# A nanobody against the bleomycin resistance protein

The surface covered by this nanobody, on the bleomycin resistance protein from Pseudomonadota, combines a helical face with neighbouring loops and the end of a strand. Acidic side chains lie among hydrophobic ones, with arginines nearby.

Target sequence: MEHAAPLHATIPVLASLDLDESAAFYSGRLGFTVASRTDDYLIATRDGCELHFWLCGERHIAENTSCYARGDVRALHAEFTQRGLVLPPPVERPWGMRELYVHDPHGNLLKFGEQILTP

Starting nanobody: QVQLQESGGGLVQPGGSLRLSCAASGRIFSEARMSWFRQAPGKEREFVAVAVVGTDYTFYADSVQGRFTVSRDDAKNTVYLQMNSLKPEDTAVYYCAIKQFSSGGRLYSYWGQGTQVTVSS

Backbone model:
Amino acid sequence: MEHAAPLHATIPVLASLDLDESAAFYSGRLGFTVASRTDDYLIATRDGCELHFWLCGERHIAENTSCYARGDVRALHAEFTQRGLVLPPPVERPWGMRELYVHDPHGNLLKFGEQILTP
Amino acid sequence: QVQLQESGGGLVQPGGSLRLSCAASGRIFSEARMSWFRQAPGKEREFVAVAVVGTDYTFYADSVQGRFTVSRDDAKNTVYLQMNSLKPEDTAVYYCAIKQFSSGGRLYSYWGQGTQVTVSS
């Protein structure tokens, strides 16, 4: 069924306890580019994907925030490890996805997934 | 509350070293984030390094990774920044900051006045 006003994208909004630390982590360790940074907001982009960060004063909010991104999980694991993260290998899940999990410095959880294709 | 005092800045030649100190008065809790930032004239403040009280966690900006080392003396509530292989682009005012949670779960941020580091021949 076609909508008269379709959505064009959804964008994860993550919580940051320190926007400058978040900017350094996402650019240096995860290969994002900082597109915008104000006193209370940060926007980072990579590969046409976009993440937003709001300045948060509550630890539990960051620790319970997550997002899911699709991509080449094995290549991302290799890249992030080369950039200095210590990460366990990707795991294969019963629902047919290979997944990689990254916690940022404030507890936000980034999940990266790709569909496992049977030959 | 928490008050911060940076020291150890100065003038140094390229390739030289400096050690910055930041002494905190007041109560510093476990999991407090003790950070260094810097700001050069006409530029935005940037993150340099962080150490987390009660853990071995440290993290460095790419521009200083491998040259700078952050450390803590928890008995003195002091964080240090050992800066080696200094370059002219490291010239900035360096600020110490502490971010920690109250017993009620709110995040509080405390900042020092800054200490000038100048790397010039």
């Amino acid at each position: 069924m076609e909508h008269a006003a379709p959505l064009h994208a959804t964008i994860p909004v993550l919580a940051s306890l320190d926007l400058d630390e978040s900017a350094a982590f996402y650019s240096g360790r995860l290969g994002f580019t900082v597109a915008s940074r104000t006193d209370d907001y940060l926007i980072a982009t990579r590969d046409g994907c976009e993440l937003h960060f709001w300045l948060c004063g509550e630890r539990h909010i960051a620790e319970n925030t997550s997002c899911y991104a699709r991509g080449d999980v094995r290549a991302l694991h290799a890249e992030f490890t080369q950039r200095g993260l210590v990460l366990p290998p990707p795991v294969e899940r019963p629902w047919g996805m290979r997944e990689l999990y990254v916690h940022d410095p404030h507890g936000n959880l980034l999940k990266f997934g790709e569909q496992i294709l049977t030959p | 509350q928490v008050q911060l005092q940076e020291s150890g800045g100065g003038l140094v030649q390229p390739g030289g070293s400096l050690r910055l100190s930041c002494a905190a008065s007041g109560r510093i809790f476990s999991e407090a984030r003790m950070s260094w930032f810097r700001q050069a004239p006409g530029k935005e403040r940037e993150f340099v390094a962080v150490a987390v009280v009660g853990t071995d966690y440290t993290f460095y900006a790419d521009s200083v990774q491998g040259r700078f080392t952050v450390s803590r003396d928890d008995a003195k509530n002091t964080v240090y920044l050992q800066m080696n292989s200094l370059k002219p682009e490291d010239t900035a005012v360096y600020y110490c900051a502490i971010k920690q949670f109250s017993s009620g779960g709110r995040l509080y941020s405390y900042w020092g006045q800054g200490t000038q580091v100048t790397v010039s021949s």

Numbering runs sequentially along each chain, not by an antibody scheme. All structures and binding changes described here were computed, and none was measured in the laboratory.

Initially, binder Glu31, Arg33, Arg45, Asp62 and Lys99 formed salt bridges with target Arg59, Glu21, Asp20, Arg29 and Asp18, respectively. Binder Phe37, Phe47 and Phe59 lay along the helical face, while CDR3 reached the loops. Each trial was built on and compared with the template, the best design up to that point.

## Trial 1: F101L and L107R

Together, F101L and L107R in CDR3 were predicted to improve binding. Binder Phe101 had rested against target Leu17, Glu58 and Arg59, whereas leucine found no stable partner. Binder Leu107 had contacted target Leu17 and Gly57; arginine instead lay against Leu55 and hydrogen-bonded to the Cys56 backbone. Its combination of aliphatic stem and polar tip may have suited this site, although contacts also shifted elsewhere and neither substitution was isolated. The variant became the template.

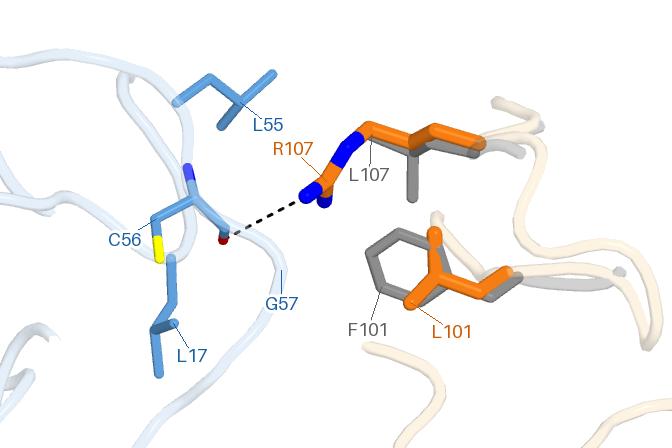
F101L and L107R near target Leu17 and Leu55 to Gly57, with the old binder overlaid on the new pose (old side chains gray, new orange, target residues blue). Dashes in these pictures mark polar contacts in a single prediction; the description keeps to bonds found in a majority of the models.

## Trial 2: K99R

K99R in CDR3 left predicted binding essentially unchanged. Lysine and arginine both formed salt bridges with target Asp18 and Asp20, suggesting that either cation could serve this acidic pair. The template was kept.

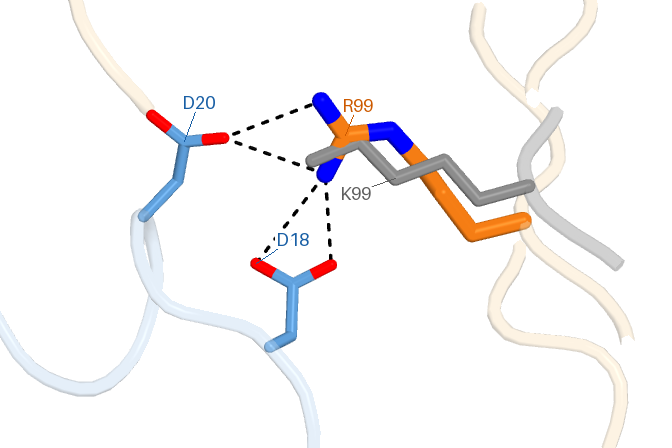
K99R beside target Asp18 and Asp20.

## Trial 3: K99R, L101F and G105N

The CDR3 combination K99R, L101F and G105N was expected to enhance affinity. Binder Arg99 retained both aspartate bridges, despite approaching target Arg37. Where leucine and glycine had lacked lasting contacts, binder Phe101 now covered target Leu55, Cys56 and Gly57, and binder Asn105 hydrogen-bonded to the Gly57 backbone. Binder Arg107 also gained a salt bridge with target Asp18. Since K99R alone had been neutral, the gain plausibly involved the other substitutions, separately or in combination. All three were carried forward.

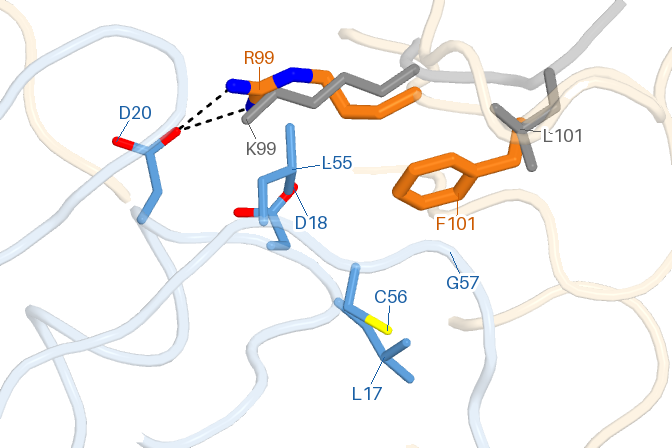
K99R and L101F with target Asp18, Asp20 and Leu55 to Gly57.

## Trial 4: R33K

R33K in CDR1 was predicted to impair binding severely. Binder Arg33 had both lain against target Glu21 and formed a salt bridge with it. The lysine variant could not be placed reliably, so its contacts were unknown. Charge alone was apparently insufficient: arginine's reach and flat, hydrogen-bonding guanidinium group may have mattered. Arg33 stayed.

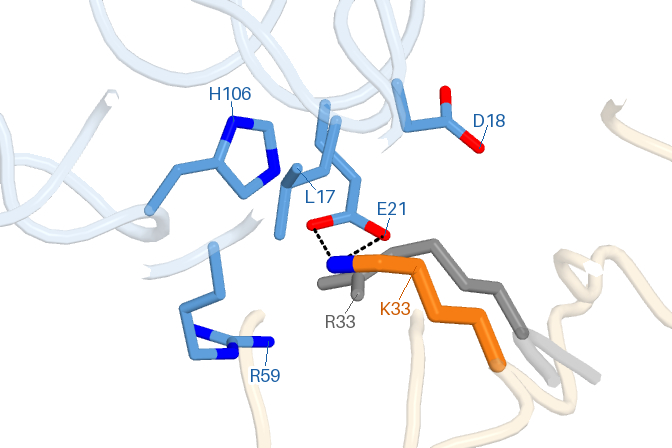
R33K near target Asp18, Glu21 and Arg59.

## Trial 5: Y57Q

With Y57Q in CDR2, the nanobody was predicted to bind better. The tyrosine had leaned on target Pro105, while glutamine only grazed target Arg59. Binder Phe59 regained contact with target Glu21, so removing a bulky neighbour may have let it settle, but the contacts offered no firm explanation. Gln57 entered the template.

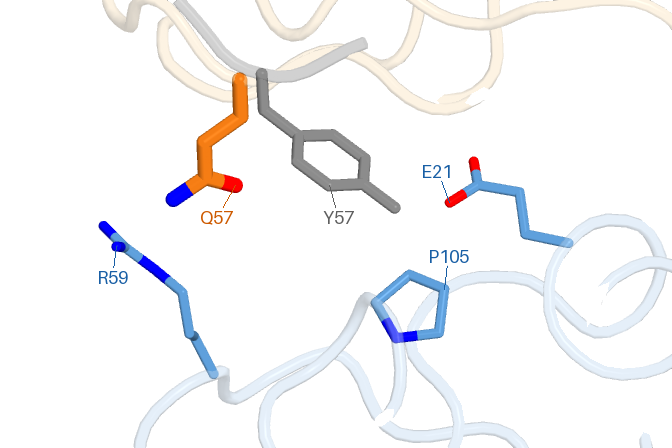
Y57Q among target Glu21, Arg59 and Pro105.

## Trial 6: F101Y

F101Y ranked about level with the template. Binder Phe101 had spanned target Leu55 to Gly57; tyrosine touched only Gly57 but hydrogen-bonded to its backbone. The polar contact may have offset the narrower packing. Phenylalanine was retained.

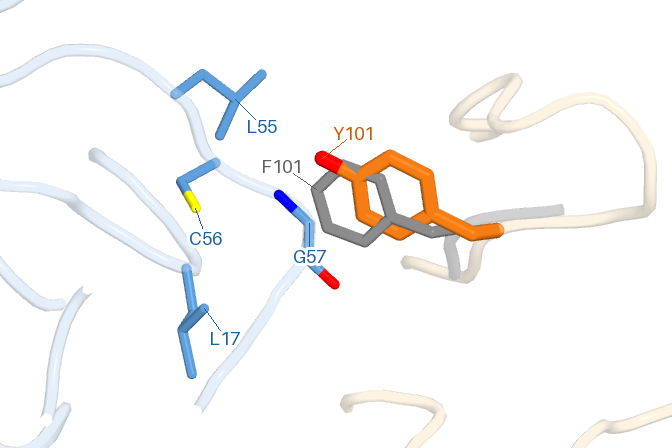
F101Y beside target Leu55, Cys56 and Gly57.

## Trial 7: F101W

F101W had no appreciable effect on predicted binding. Tryptophan covered target Leu55, Cys56 and Gly57 just as phenylalanine had, suggesting room for a larger ring but little to gain from one. The template stood.

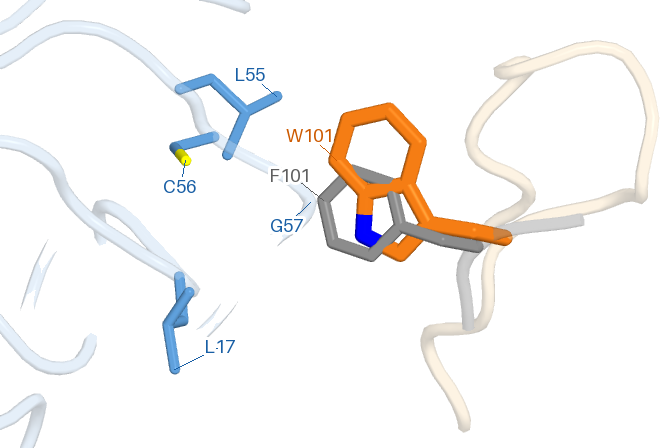
F101W beside target Leu17 and Leu55 to Gly57.

## Trial 8: R33K, R99I and F101Y

Combining R33K, R99I and F101Y was expected to reduce affinity greatly, and gave no dependable model of the complex. Isoleucine could not reproduce the bridges from binder Arg99 to target Asp18 and Asp20. However, R33K had been very damaging alone, while F101Y had been tolerated, so the cost of R99I remained unknown. None was adopted.

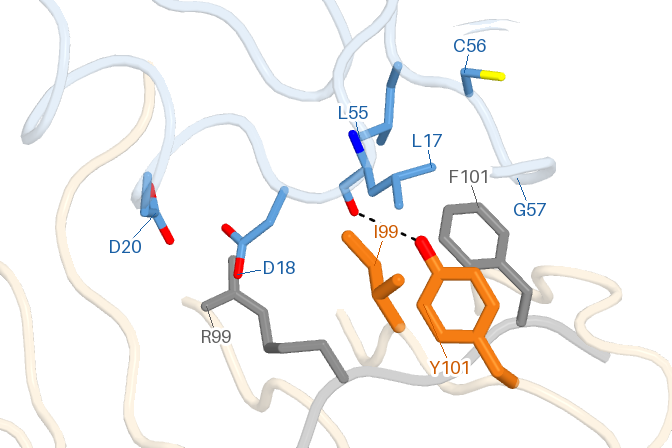
R99I and F101Y with target Asp18, Asp20 and Leu55 to Gly57.

## Trial 9: F59H and N105T

F59H in CDR2, paired with N105T, ranked far worse. Binder Phe59 had contacted target Glu21, Phe25 and Pro105; the smaller, more polar histidine lost Phe25. Threonine lacked the hydrogen bond from binder Asn105 to target Gly57. Elsewhere, binder Tyr60 lost its backbone hydrogen bond to target Arg29, and binder Arg33 drew near the like-charged target Arg59. Poorer packing on the helix was a plausible cause, though the substitutions were not separated. Both were discarded.

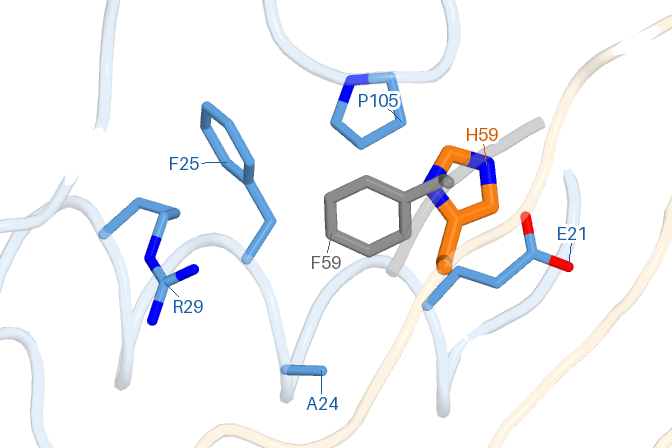
F59H with target Glu21, Phe25 and Pro105.

## Trial 10: V50T, Q57R and R99K

A large loss of binding was predicted for V50T, Q57R and R99K together, with the binder's position left uncertain. Threonine added a hydroxyl where Val50, in CDR2, had packed against target Glu21. Arginine at binder position 57 risked repelling target Arg59, which glutamine had brushed. Lys99 had bridged the target aspartates in an earlier template, making the CDR2 changes likelier suspects. The template was unchanged.

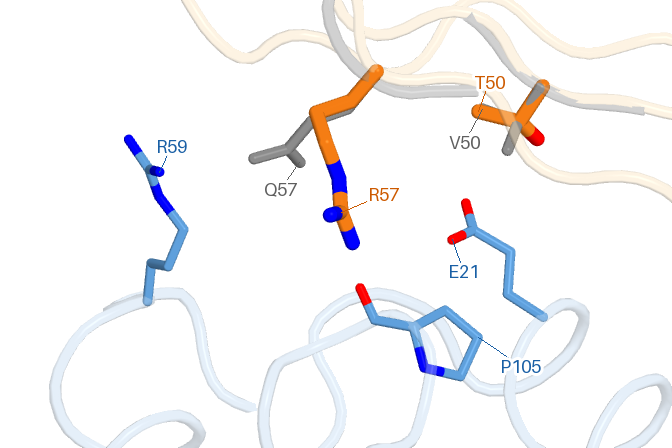
V50T and Q57R, overlaid on the earlier design's pose, near target Glu21, Arg59 and Pro105.

## Trial 11: F101R and R107L

The variant carrying F101R and R107L was predicted to bind much worse. Binder Arg101 touched only target Gly57, giving up the ring's contacts with Leu55 and Cys56. Binder Leu107 still met target Leu55 but could not form arginine's salt bridge with Asp18. Either loss could have contributed, and the pair was dropped.

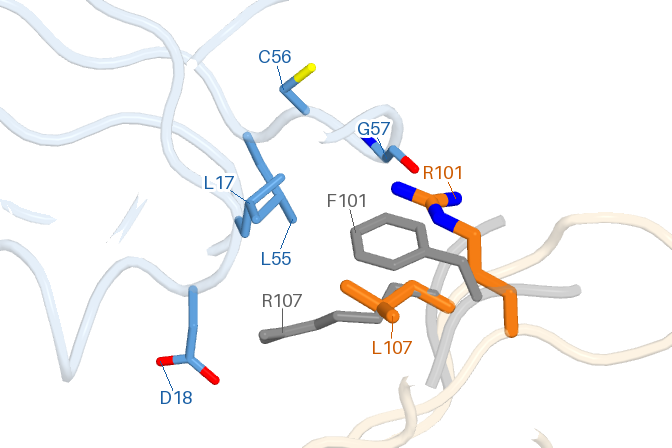
F101R and R107L with target Asp18 and Leu55 to Gly57.

## Trial 12: V50F, F101T and R107F

V50F, F101T and R107F jointly ranked far below the template and yielded no trustworthy binding geometry. Phenylalanine at binder position 50 may have crowded target Glu21, threonine offered less surface to target Leu55 through Gly57, and binder Phe107 had no polar group for target Asp18. Their individual effects were unresolved, and none was kept.

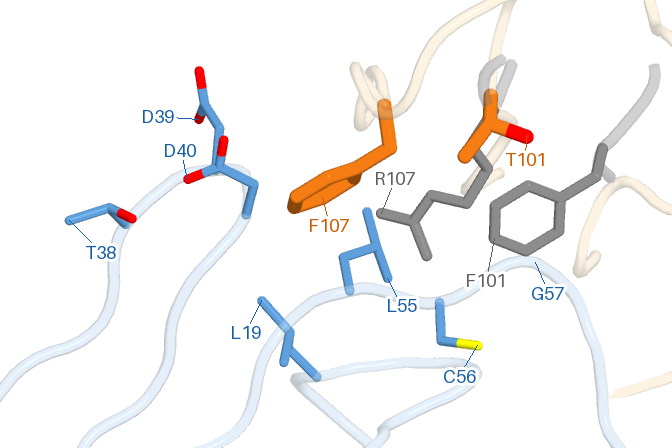
F101T and R107F with target Leu19, Thr38 to Asp40 and Leu55 to Gly57.

## Trial 13: R107Y

Expected affinity was much the same after R107Y. Tyrosine preserved the contact with target Leu55, lay against target Asp18 and replaced the salt bridge to it with a hydrogen bond. A neutral donor with a hydrophobic body thus appeared sufficient here. Arg107 remained in the template.

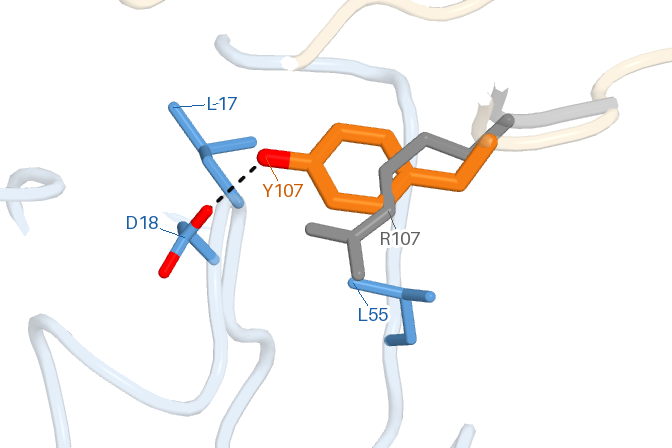
R107Y with target Leu17, Asp18 and Leu55.

## Trial 14: E31D, N105G and R107L

E31D in CDR1, with N105G and R107L, was predicted to impair binding sharply, and no credible pose emerged. The shorter aspartate may have struggled to reach target Arg59, the partner of binder Glu31. Glycine removed the side chain that bonded to target Gly57, and leucine the charge that paired with target Asp18. No single cause could be assigned, and the template was retained.

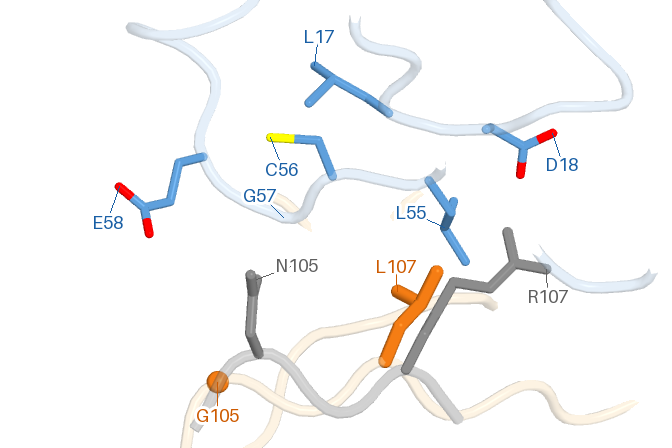
N105G and R107L, overlaid on the earlier design's pose, near target Asp18, Leu55 and Gly57.

## Trial 15: N105G and R107Y

N105G with R107Y ranked alongside the template. Binder Gly105 lost the hydrogen bond to target Gly57, while binder Tyr107 hydrogen-bonded to target Asp18 and contacted Leu55. Because R107Y alone had also been neutral, the asparagine seemed dispensable, at least in this background. Neither substitution was taken up.

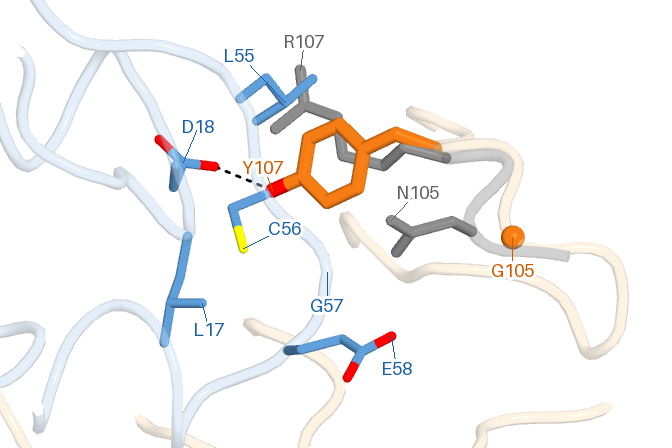
N105G and R107Y near target Asp18 and Leu55 to Glu58.

## Trial 16: F59Y and R99Q

F59Y and R99Q together were expected to reduce affinity substantially, leaving the complex too uncertain for contacts to be read. Tyrosine added a hydroxyl to the ring that had nestled among target Glu21, Phe25 and Pro105. Glutamine removed the positive charge facing target Asp18 and Asp20. Either could have been responsible, and both were set aside.

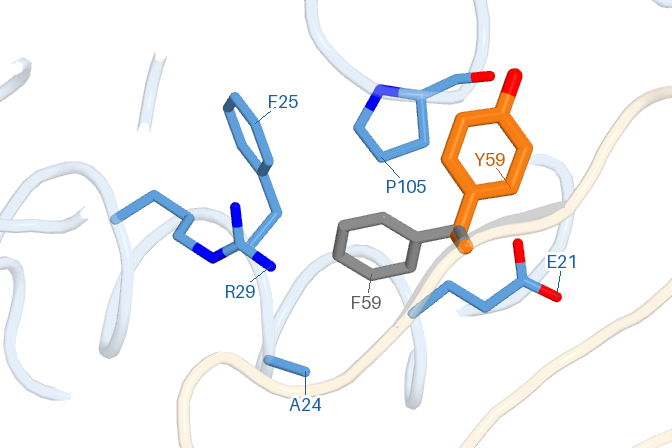
F59Y, overlaid on the earlier design's pose, near target Glu21, Phe25 and Pro105.

## The resulting design

The best design came from trial 5 and differed from the start by Y57Q, K99R, G105N and L107R. It ranked far better than the starting nanobody, and its interface was predicted with confidence.

Final sequence: QVQLQESGGGLVQPGGSLRLSCAASGRIFSEARMSWFRQAPGKEREFVAVAVVGTDQTFYADSVQGRFTVSRDDAKNTVYLQMNSLKPEDTAVYYCAIRQFSSGNRRYSYWGQGTQVTVSS

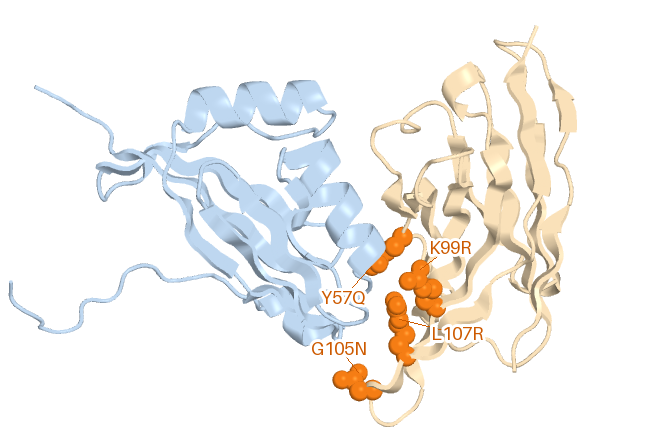
The final complex, with the target pale blue, the binder pale orange and side chains that differ from the start as orange spheres.

## What this target wants from a binder

The predictions favored a binder that complemented the acidic cluster of target Asp18, Asp20 and Glu21. That meant arginine specifically at binder position 33, arginine or lysine at 99, and arginine or tyrosine at 107, where a side chain could both bond to target Asp18 and lie against Leu55.

Around this cluster, they favored phenylalanine, tyrosine or tryptophan at binder position 101, facing the target segment from Leu55 to Gly57, and glutamine over tyrosine at 57. Binder Phe59 and Val50 packed on the helix and Glu31 paired with target Arg59, though these were changed only in combinations. The framework supplied further, untested contacts through Phe37, Phe47, Tyr60, Asp62 and Gln65. Binder Asn105 appeared optional.

The clearest substitution to avoid was R33K. On less direct evidence, the predictions also disfavored neutralizing binder position 99, placing a purely hydrophobic residue at 107, making 59 more polar, or putting threonine or arginine at 101.